# Side-chain swaps in a nanobody against a Bacillales Novel toxin 15 domain-containing protein

## The starting design

The starting design was a 115-residue nanobody (VHH), modelled against a helical surface of a Novel toxin 15 domain-containing protein from Bacillales. The target sequence may represent a single domain of that protein.

Target sequence: MKIPKAIDKIVDSNVGEVVKKSDVDEVVGKGNIKHLPRIKEVEVNFKRNDKHDSEEFARQLKDQEKGMNELTVDEYLKNREKYIEQGRAIEGNAAQQAAREKALNKKIEELFENGMSWEEVEKNANSWLKSQAALHNPDQIAGGKPLNIGGMGDKRINSSIGSQWKYRIDIVDEQIGELTKSLTSDQRKNTYLNVKLTH

Starting nanobody: QVQLQESGGGLVQAGGSLRLSCAVSGISVDLVRNYWYRQAPGKQRELVAIILSEGKPLYADSAKGRFTISRDNTKNTVYLQMDNLKPEDTAVYYCNARLMGDEYWGQGTQVTVSS

Backbone model:
Amino acid sequence: MKIPKAIDKIVDSNVGEVVKKSDVDEVVGKGNIKHLPRIKEVEVNFKRNDKHDSEEFARQLKDQEKGMNELTVDEYLKNREKYIEQGRAIEGNAAQQAAREKALNKKIEELFENGMSWEEVEKNANSWLKSQAALHNPDQIAGGKPLNIGGMGDKRINSSIGSQWKYRIDIVDEQIGELTKSLTSDQRKNTYLNVKLTH
Amino acid sequence: QVQLQESGGGLVQAGGSLRLSCAVSGISVDLVRNYWYRQAPGKQRELVAIILSEGKPLYADSAKGRFTISRDNTKNTVYLQMDNLKPEDTAVYYCNARLMGDEYWGQGTQVTVSS
């Protein structure tokens, strides 16, 4: 019987999680989640536009990597199929508005307490907010859930990463498909992704 | 329709206290930023205090240490507690609410502080 498990190929006791030190982690049981079964690592390289802030680019990419690695194979494949069939979902307007208002409030507080005049606070906070996008972690094209908003980030950087997924995602699907073709339905529901997003 | 109605103004001697209320209808106070402004005769309207939608208060310098903005989500009402009042606090006090690009004003309530 040919059930080579991606899990067996990826067993590294630290492959688990998350907070994880990037080392290795694994999830087991309710008490310890560091022993997650994971597929073999899939690396995806992105390019930073030299006009884009390097720290913000790295932050957004790392957040998407973390979010992808919180998906099971089953969730990823289902989210990808839905995206291919329906494109980007636009539901979650209320969740996006709430995230934007929270970000606006925080920026207002910051500017006001730093001594900016009231008239300039609202103007500057609103101007800043126009440069921000609600971040899906990961991007919906890469299996992100439409209602899962992890905060705000630079809009141009978010768009750049999203555009780059278009040219990378089919290859990622092929690699994940090959690594998981022998998994049973139950195995797909219990095996996590192992993606590394480099730049 | 969103409406704001101020109350609680009046005449008070210097050193006294008043509590202003802003009853809000048509929108929940925890969804908006709420503001108190004041305008003395012959002067421009000035900010007194803000309560952000998550409940964080911010104060203009003239209000710090003497005024407290708060709200009661159950009554959908914003308050301004004014202590140690001074004649220079004499003004019409206005409640204001904002959500993204929308803004709403109350009609104002007079506060007069006699020396």
């Amino acid at each position: 019987m040919k059930i080579p498990k991606a899990i067996d190929k990826i067993v590294d006791s630290n492959v688990g999680e998350v907070v994880k030190k990037s080392d290795v982690d694994e999830v087991v049981g309710k008490g310890n989640i560091k022993h997650l079964p994971r597929i073999k690592e899939v690396e995806v390289n992105f390019k930073r536009n030299d006009k884009h802030d390097s720290e913000e680019f790295a932050r957004q990419l790392k957040d998407q990597e973390k979010g992808m690695n919180e998906l099971t194979v089953d969730e990823y494949l289902k989210n990808r199929e839905k995206y291919i069939e329906q494109g980007r979902a636009i539901e979650g307007n209320a969740a996006q508005q709430a995230a934007r208002e929270k970000a606006l409030n925080k920026k207002i507080e910051e500017l006001f307490e730093n001594g900016m005049s009231w008239e300039e606070v609202e103007k500057n906070a609103n101007s800043w907010l126009k440069s921000q996008a609600a971040l899906h972690n990961p991007d919906q094209i890469a299996g992100g859930k439409p209602l899962n908003i992890g905060g705000m980030g630079d809009k141009r950087i978010n768009s750049s990463i999203g555009s780059q997924w278009k040219y990378r995602i089919d290859i990622v699907d092929e690699q994940i498909g090959e690594l998981t073709k022998s998994l049973t339905s139950d195995q797909r529901k219990n095996t996590y992704l192992n993606v590394k997003l480099t730049h | 329709q969103v409406q704001l109605q101020e109350s609680g103004g009046g005449l008070v001697q210097a050193g006294g206290s008043l509590r202003l209320s802003c009853a809000v209808s048509g929108i929940s106070v925890d969804l908006v930023r709420n503001y108190w402004y004041r305008q003395a005769p012959g002067k421009q309207r000035e900010l007194v205090a803000i309560i952000l939608s998550e409940g964080k208060p911010l104060y203009a310098d003239s209000a710090k240490g003497r005024f407290t903005i708060s709200r009661d989500n159950t009554k959908n009402t914003v308050y301004l507690q004014m202590d140690n009042l001074k004649p220079e606090d004499t003004a019409v006090y206005y409640c204001n609410a904002r959500l993204m690009g929308d803004e709403y004003w109350g009609q104002g309530t007079q506060v007069t502080v006699s020396s």

Residues are numbered sequentially along each chain, not by an antibody scheme. Nothing was measured in the laboratory: all structures and effects on binding are a model's predictions.

The nanobody's Y35 (CDR1), I50 (CDR2) and framework residues Y37 and L47 gathered around target W118, with L47 also reaching target F112. R33 in CDR1 formed salt bridges with target E101 and E122 and lay against N105 and I108. In CDR2, L52, S53 and E54 met target N105, K56 paired with target E109 and E113, and L58 rested on those glutamates and F112. L99 and M100 in CDR3 touched target E101.

Each round made swaps in the best design so far, called the parent, and was compared with it.

## Round 1: R33F and R98L

With R33F in CDR1 and R98L in CDR3, predicted affinity decreased. Phenylalanine could not reproduce R33's salt bridges to target E101 and E122, while R98 had only grazed target W118 and E122. The variant could not be placed reliably. Removing positive charge beside an acidic surface may have mattered, but the swaps were not tested separately.

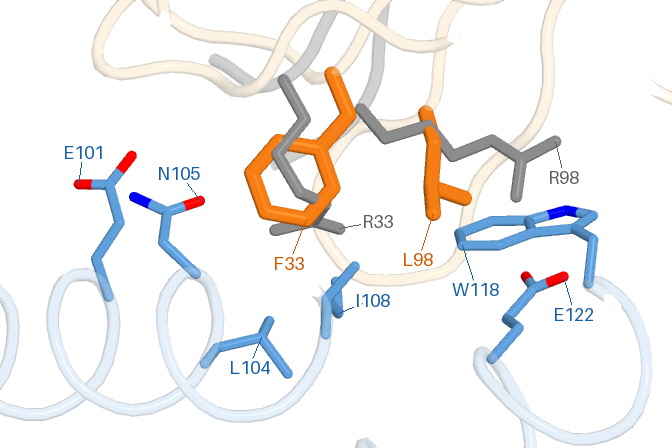
R33F and R98L near target E101, N105, W118 and E122, with old side chains in gray, new ones in orange and target residues in blue. Dashes in these pictures mark polar contacts in a single prediction; a bond that most other predictions lack is treated as absent in the text.

## Round 2: Y35W and Y59I

The design carrying Y35W in CDR1 and Y59I in CDR2 ranked worse. Y35 had leaned on target W118, and Y59 had only brushed target F112. Tryptophan may have been too bulky beside W118, although without a dependable model of the complex neither swap could be singled out.

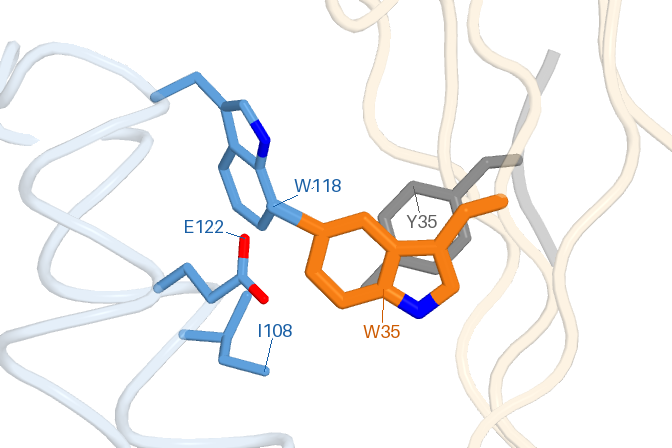
Y35W with target I108, W118 and E122.

## Round 3: R33E and E54Q

R33E, paired with E54Q in CDR2, was predicted to bind more weakly. E33 hydrogen-bonded to target N105 but put a negative charge near target E101, where arginine had made a salt bridge. Q54 removed a similar repulsion with target E109, yet lost E54's hydrogen bond to N105. The binder's Y37 also lost its hydrogen bond to target W118. These costs apparently outweighed any relief at position 54.

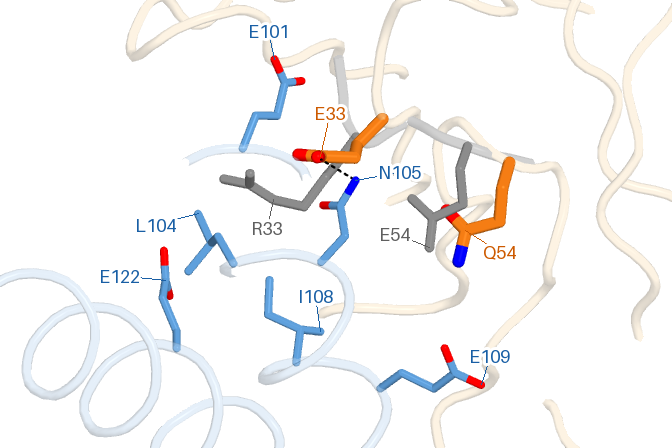
R33E and E54Q with target E101, N105, E109 and E122.

## Round 4: R33H

R33H alone was expected to be a much weaker binder. Histidine is shorter than arginine and mostly uncharged at neutral pH, so it probably could not keep the salt bridges to target E101 and E122. No trustworthy pose emerged to confirm this.

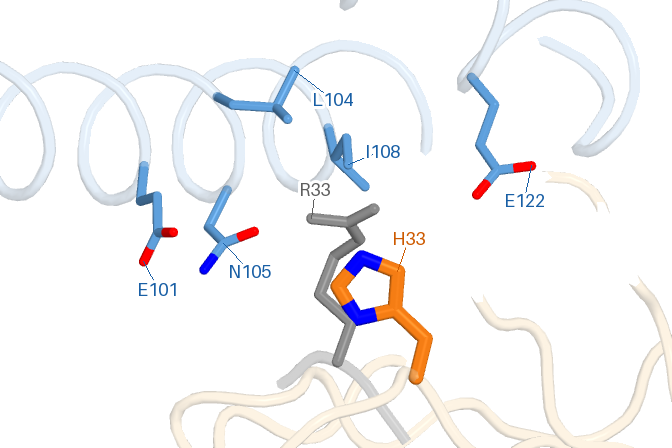
R33H with target E101, N105, I108 and E122.

## Round 5: R33L

Predicted affinity also decreased with R33L. Leucine made only faint contact with target N105 and I108, and the salt bridges were gone. A shorter, purely hydrophobic side chain seemed to replace neither arginine's charge nor its packing.

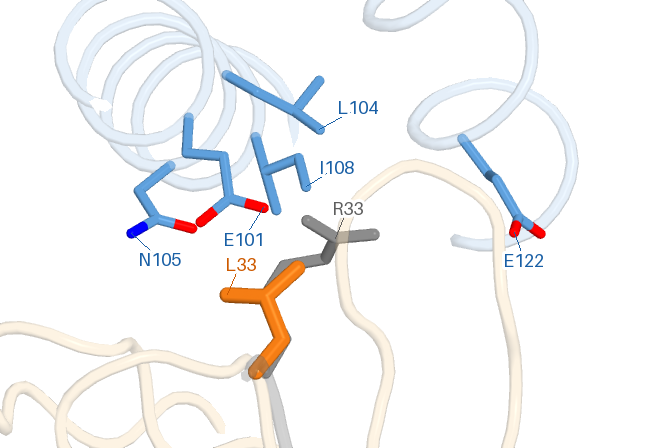
R33L with target E101, N105, I108 and E122.

## Round 6: R33E and L99M

Combining R33E with L99M in CDR3 gave a design that ranked worse. Both original residues had contacted target E101, and the variant's position on the target was uncertain. Charge repulsion from E33 was again plausible, while the effect of M99 was unresolved. The starting design remained the parent.

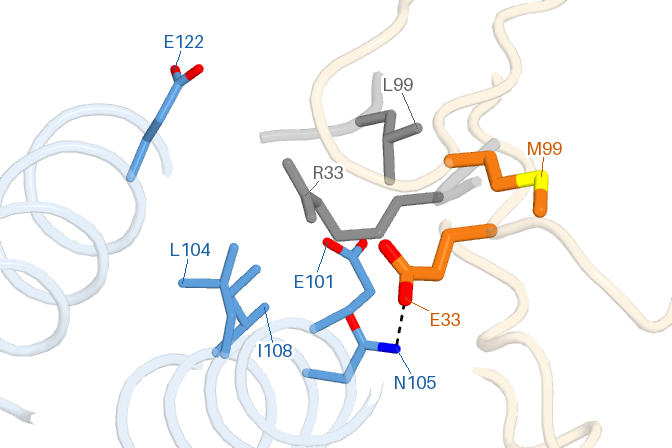
R33E and L99M with target E101, N105 and E122.

## Round 7: R98Q and M100F

With R98Q and M100F, both in CDR3, predicted affinity increased. M100 had touched only target E101, whereas F100 lay against both Q97 and E101 and made a backbone hydrogen bond to E101. Q98 stayed peripheral, just reaching target E122. The binder's R33 gave up its salt bridge to E122 but gained contact with target L104 and a hydrogen bond to N105.

A closer fit along this helix may explain the gain, though neither swap could take sole credit. Both were carried into the new parent.

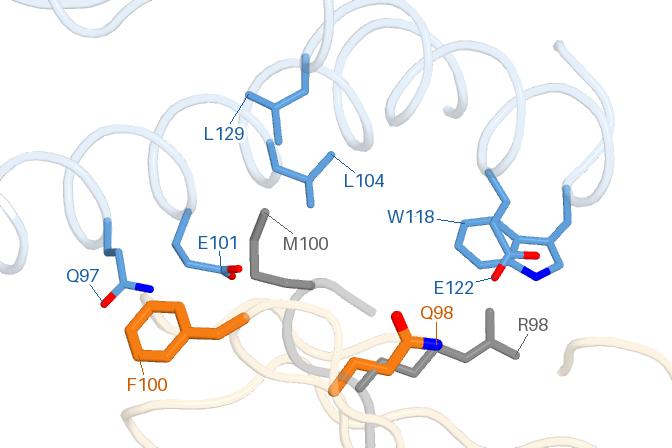
M100F and R98Q with target Q97, E101, L104, W118 and E122.

## Round 8: L52R and F100K

L52R in CDR2 together with F100K was predicted to bind far more weakly. L52 had lightly touched target N105 and E109, and F100 had covered target Q97 and E101. The new complex could not be modelled with confidence, so the cause was unclear. Adding positive charges near glutamates did not by itself secure a better design.

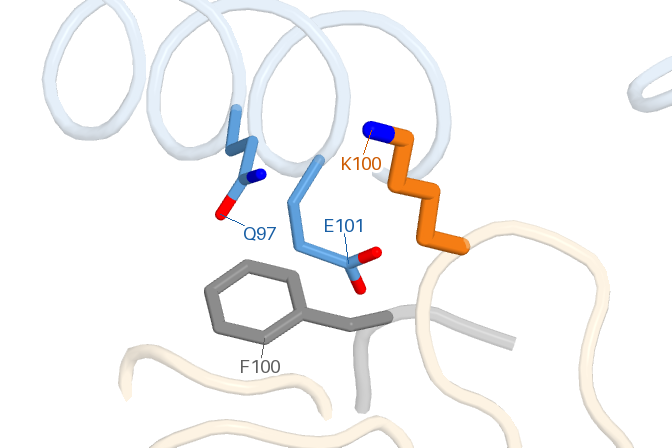
F100K with target Q97 and E101.

## Round 9: I50L and L52F

The CDR2 swaps I50L and L52F left predicted affinity about the same. L50 kept the contact that isoleucine had made with target W118. The larger F52 settled against target N105, I108 and E109, where leucine had made little contact. The added packing brought no evident benefit, and the pair was not kept.

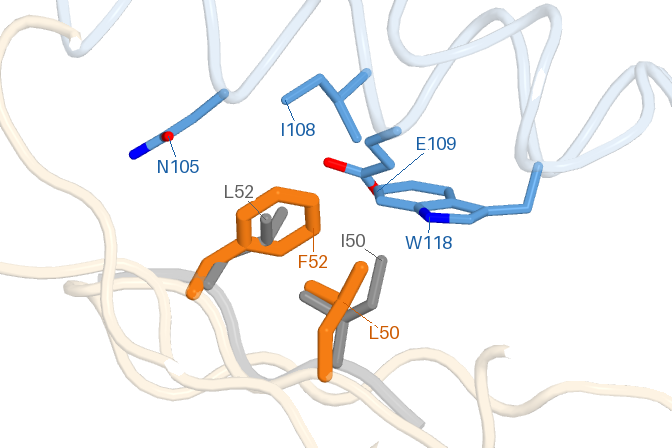
L52F and I50L with target N105, I108, E109 and W118.

## Round 10: L99R

L99R ranked level with the parent and was set aside. Leucine had rested against target E101, whereas arginine scarcely reached it and formed no salt bridge despite the opposite charge. The leucine contact therefore appeared to contribute little.

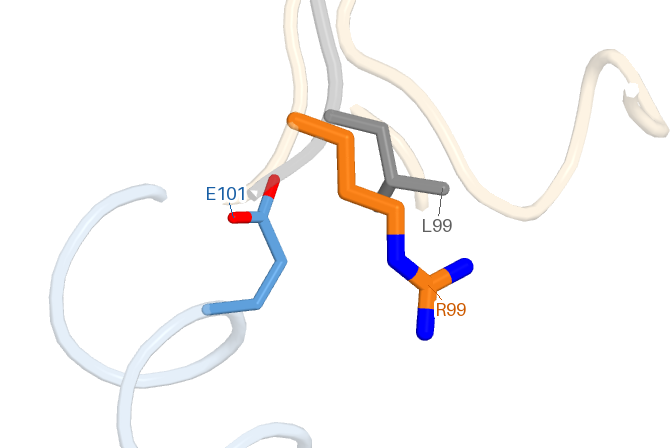
L99R with target E101.

## Round 11: L58V

Predicted affinity decreased sharply with L58V in CDR2. Leucine had spanned target E109, F112 and E113. Valine is also hydrophobic, but it is shorter and branches nearer the backbone, so it may have failed to fill that space. The model found no convincing placement for the variant.

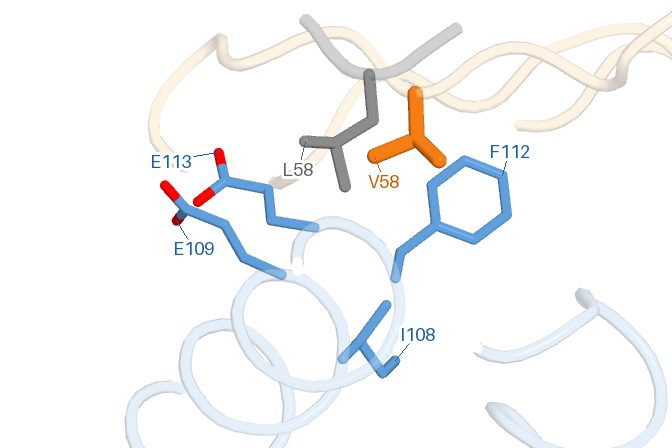
L58V with target E109, F112 and E113.

## Round 12: R33G and F100Y

A design with R33G and F100Y was predicted to bind about as tightly as the parent and was not adopted. Y100 kept phenylalanine's contacts with target Q97 and E101. G33 lost the salt bridge to E101 and nearly all of arginine's other contacts. Elsewhere, the binder's Y37 gained packing against target W118 and L52 against target E109, S53 switched to a backbone hydrogen bond with target N105, and L99 left E101.

These shifts, or the tyrosine, may have compensated. Arginine at position 33 was thus dispensable in this combination, although replacing it in the starting design had consistently ranked worse.

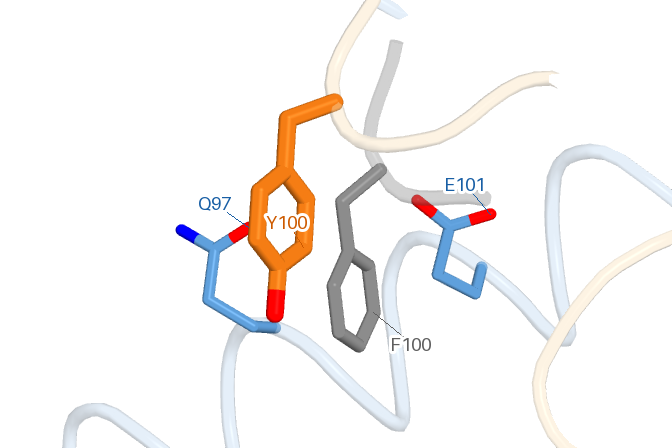
F100Y with target Q97 and E101.

## Round 13: F100S

F100S made no appreciable difference to predicted affinity and was not retained. Serine lost the ring's packing against target Q97 and E101, but kept the backbone hydrogen bond and added a side-chain hydrogen bond to E101. A polar contact could apparently stand in for the aromatic one.

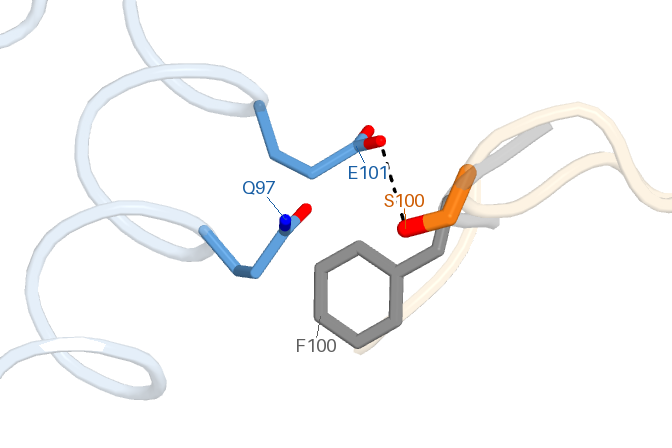
F100S with target Q97 and E101.

## Round 14: N34M

The ranking was essentially unchanged by N34M in CDR1, so the parent stood. Neither asparagine nor methionine made lasting contact with the target, consistent with a position that played little direct part in the interface.

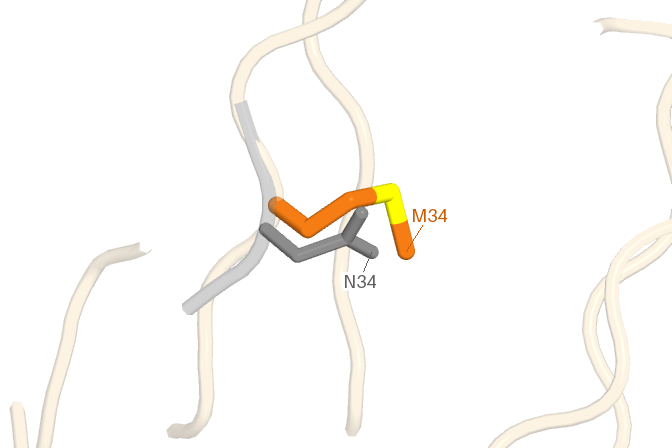
N34M, with no target residue close enough to be drawn.

## Round 15: L58H

L58H was expected to be a far weaker binder. Histidine still touched target F112 but lost leucine's contacts with target E109 and E113. The binder's I50 also took over from L47 in contacting F112. A flat, polar ring seemed a poor match for the space leucine had occupied.

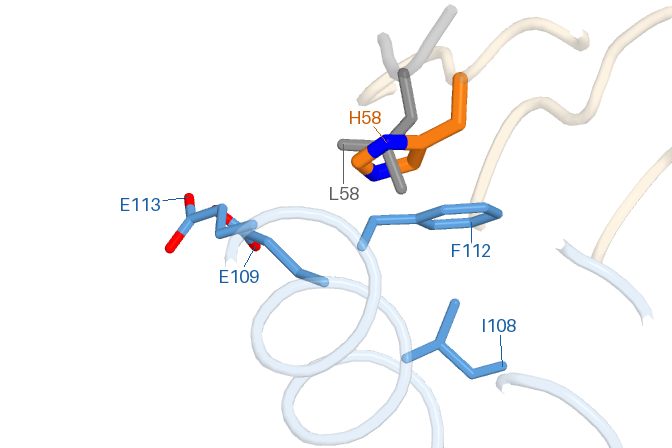
L58H with target E109, F112 and E113.

## Round 16: V29P and S53T

V29P in CDR1 with S53T in CDR2 ranked about the same, and neither was carried forward. Position 29 stayed away from the target. T53 preserved serine's hydrogen bond to target N105 and added packing and a backbone hydrogen bond there, without a net predicted gain.

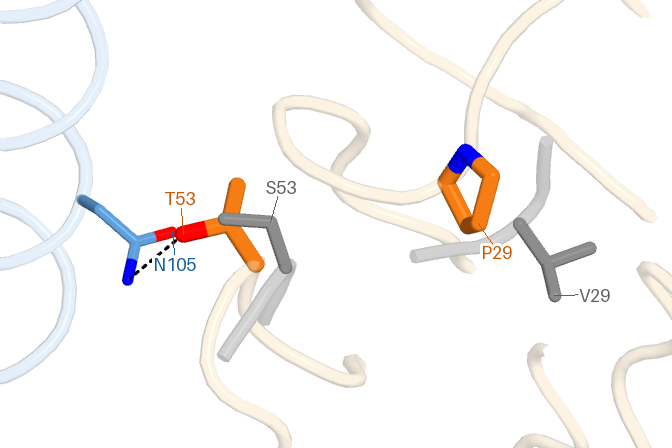
S53T and V29P with target N105.

## Round 17: S53P

S53P was predicted to bind more tightly and became the parent. Proline gave up serine's hydrogen bond to target N105 and rested its ring against that residue, while the binder's L52 came to lie on target E109. Threonine had also packed against N105 without a gain, so packing alone was an unlikely explanation. Proline's restricted backbone may have held CDR2 in a favorable shape.

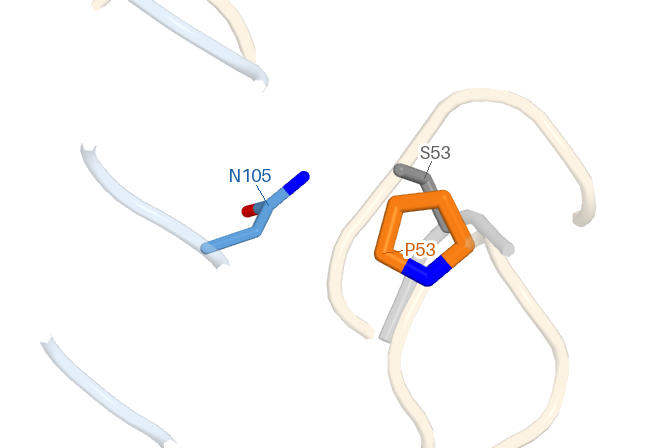
S53P with target N105.

## Round 18: L58K

With L58K, predicted affinity decreased. Lysine kept contact with target F112 and formed a salt bridge to target E113, but lost leucine's packing against E109 and E113. The binder's K56 lost its own salt bridge to E113, I50 moved from target W118 to F112, and L47 left F112. The new ion pair seemingly just displaced an existing one while disturbing the hydrophobic contacts, and the swap was dropped.

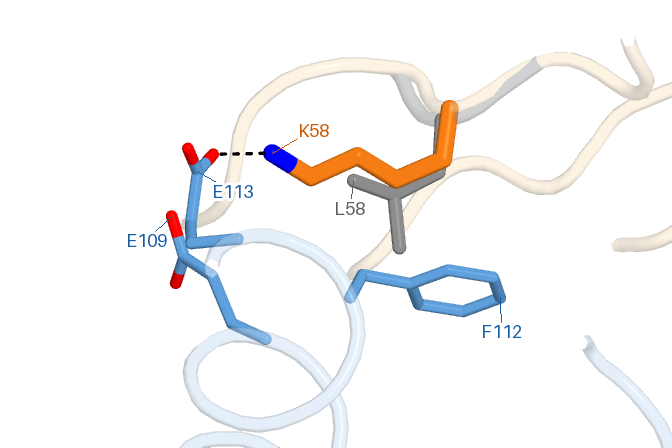
L58K with target E109, F112 and E113, with the old binder laid onto the new pose.

## The final design

The best design came from round 17 and carried S53P, R98Q and M100F. It ranked far better than the start, and its interface was predicted with moderate confidence.

Final nanobody: QVQLQESGGGLVQAGGSLRLSCAVSGISVDLVRNYWYRQAPGKQRELVAIILPEGKPLYADSAKGRFTISRDNTKNTVYLQMDNLKPEDTAVYYCNAQLFGDEYWGQGTQVTVSS

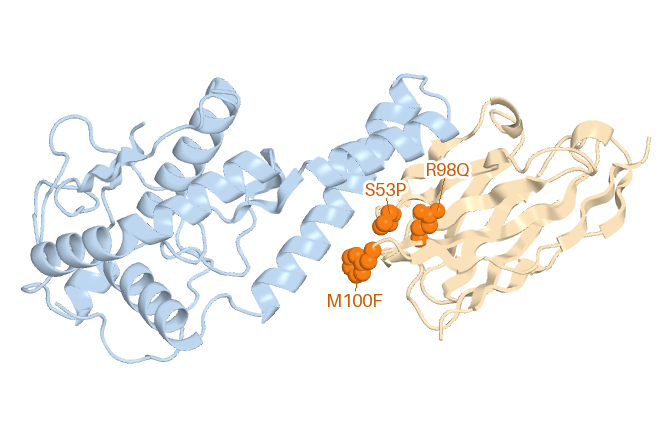
The final complex, with the target in pale blue, the binder in pale orange and side chains that differ from the start as orange spheres.

## What the predictions favored

The predictions favored a hydrophobic patch over target F112 and W118, formed by binder Y35, L47, I50 and L58, with Y37 hydrogen-bonding to W118. Leucine at position 58 was the clearest requirement, as shorter, aromatic and charged replacements all ranked worse.

The target's glutamates were met by binder R33 at E101 and K56 at E109 and E113, although K56 was never varied. Arginine was the safest choice at position 33. Histidine, leucine and glutamate were choices to avoid, and glycine was tolerated in a later parent alongside Y100.

Proline was preferred at binder position 53, against target N105. At position 100, alongside Q98, phenylalanine, serine and tyrosine (the last tested with G33) ranked alike, and each kept a backbone hydrogen bond to target E101. Extra positive charge was not favored merely because the surface was acidic: it was neutral at position 99, unfavorable at 58, and strongly unfavorable at 52 and 100 together.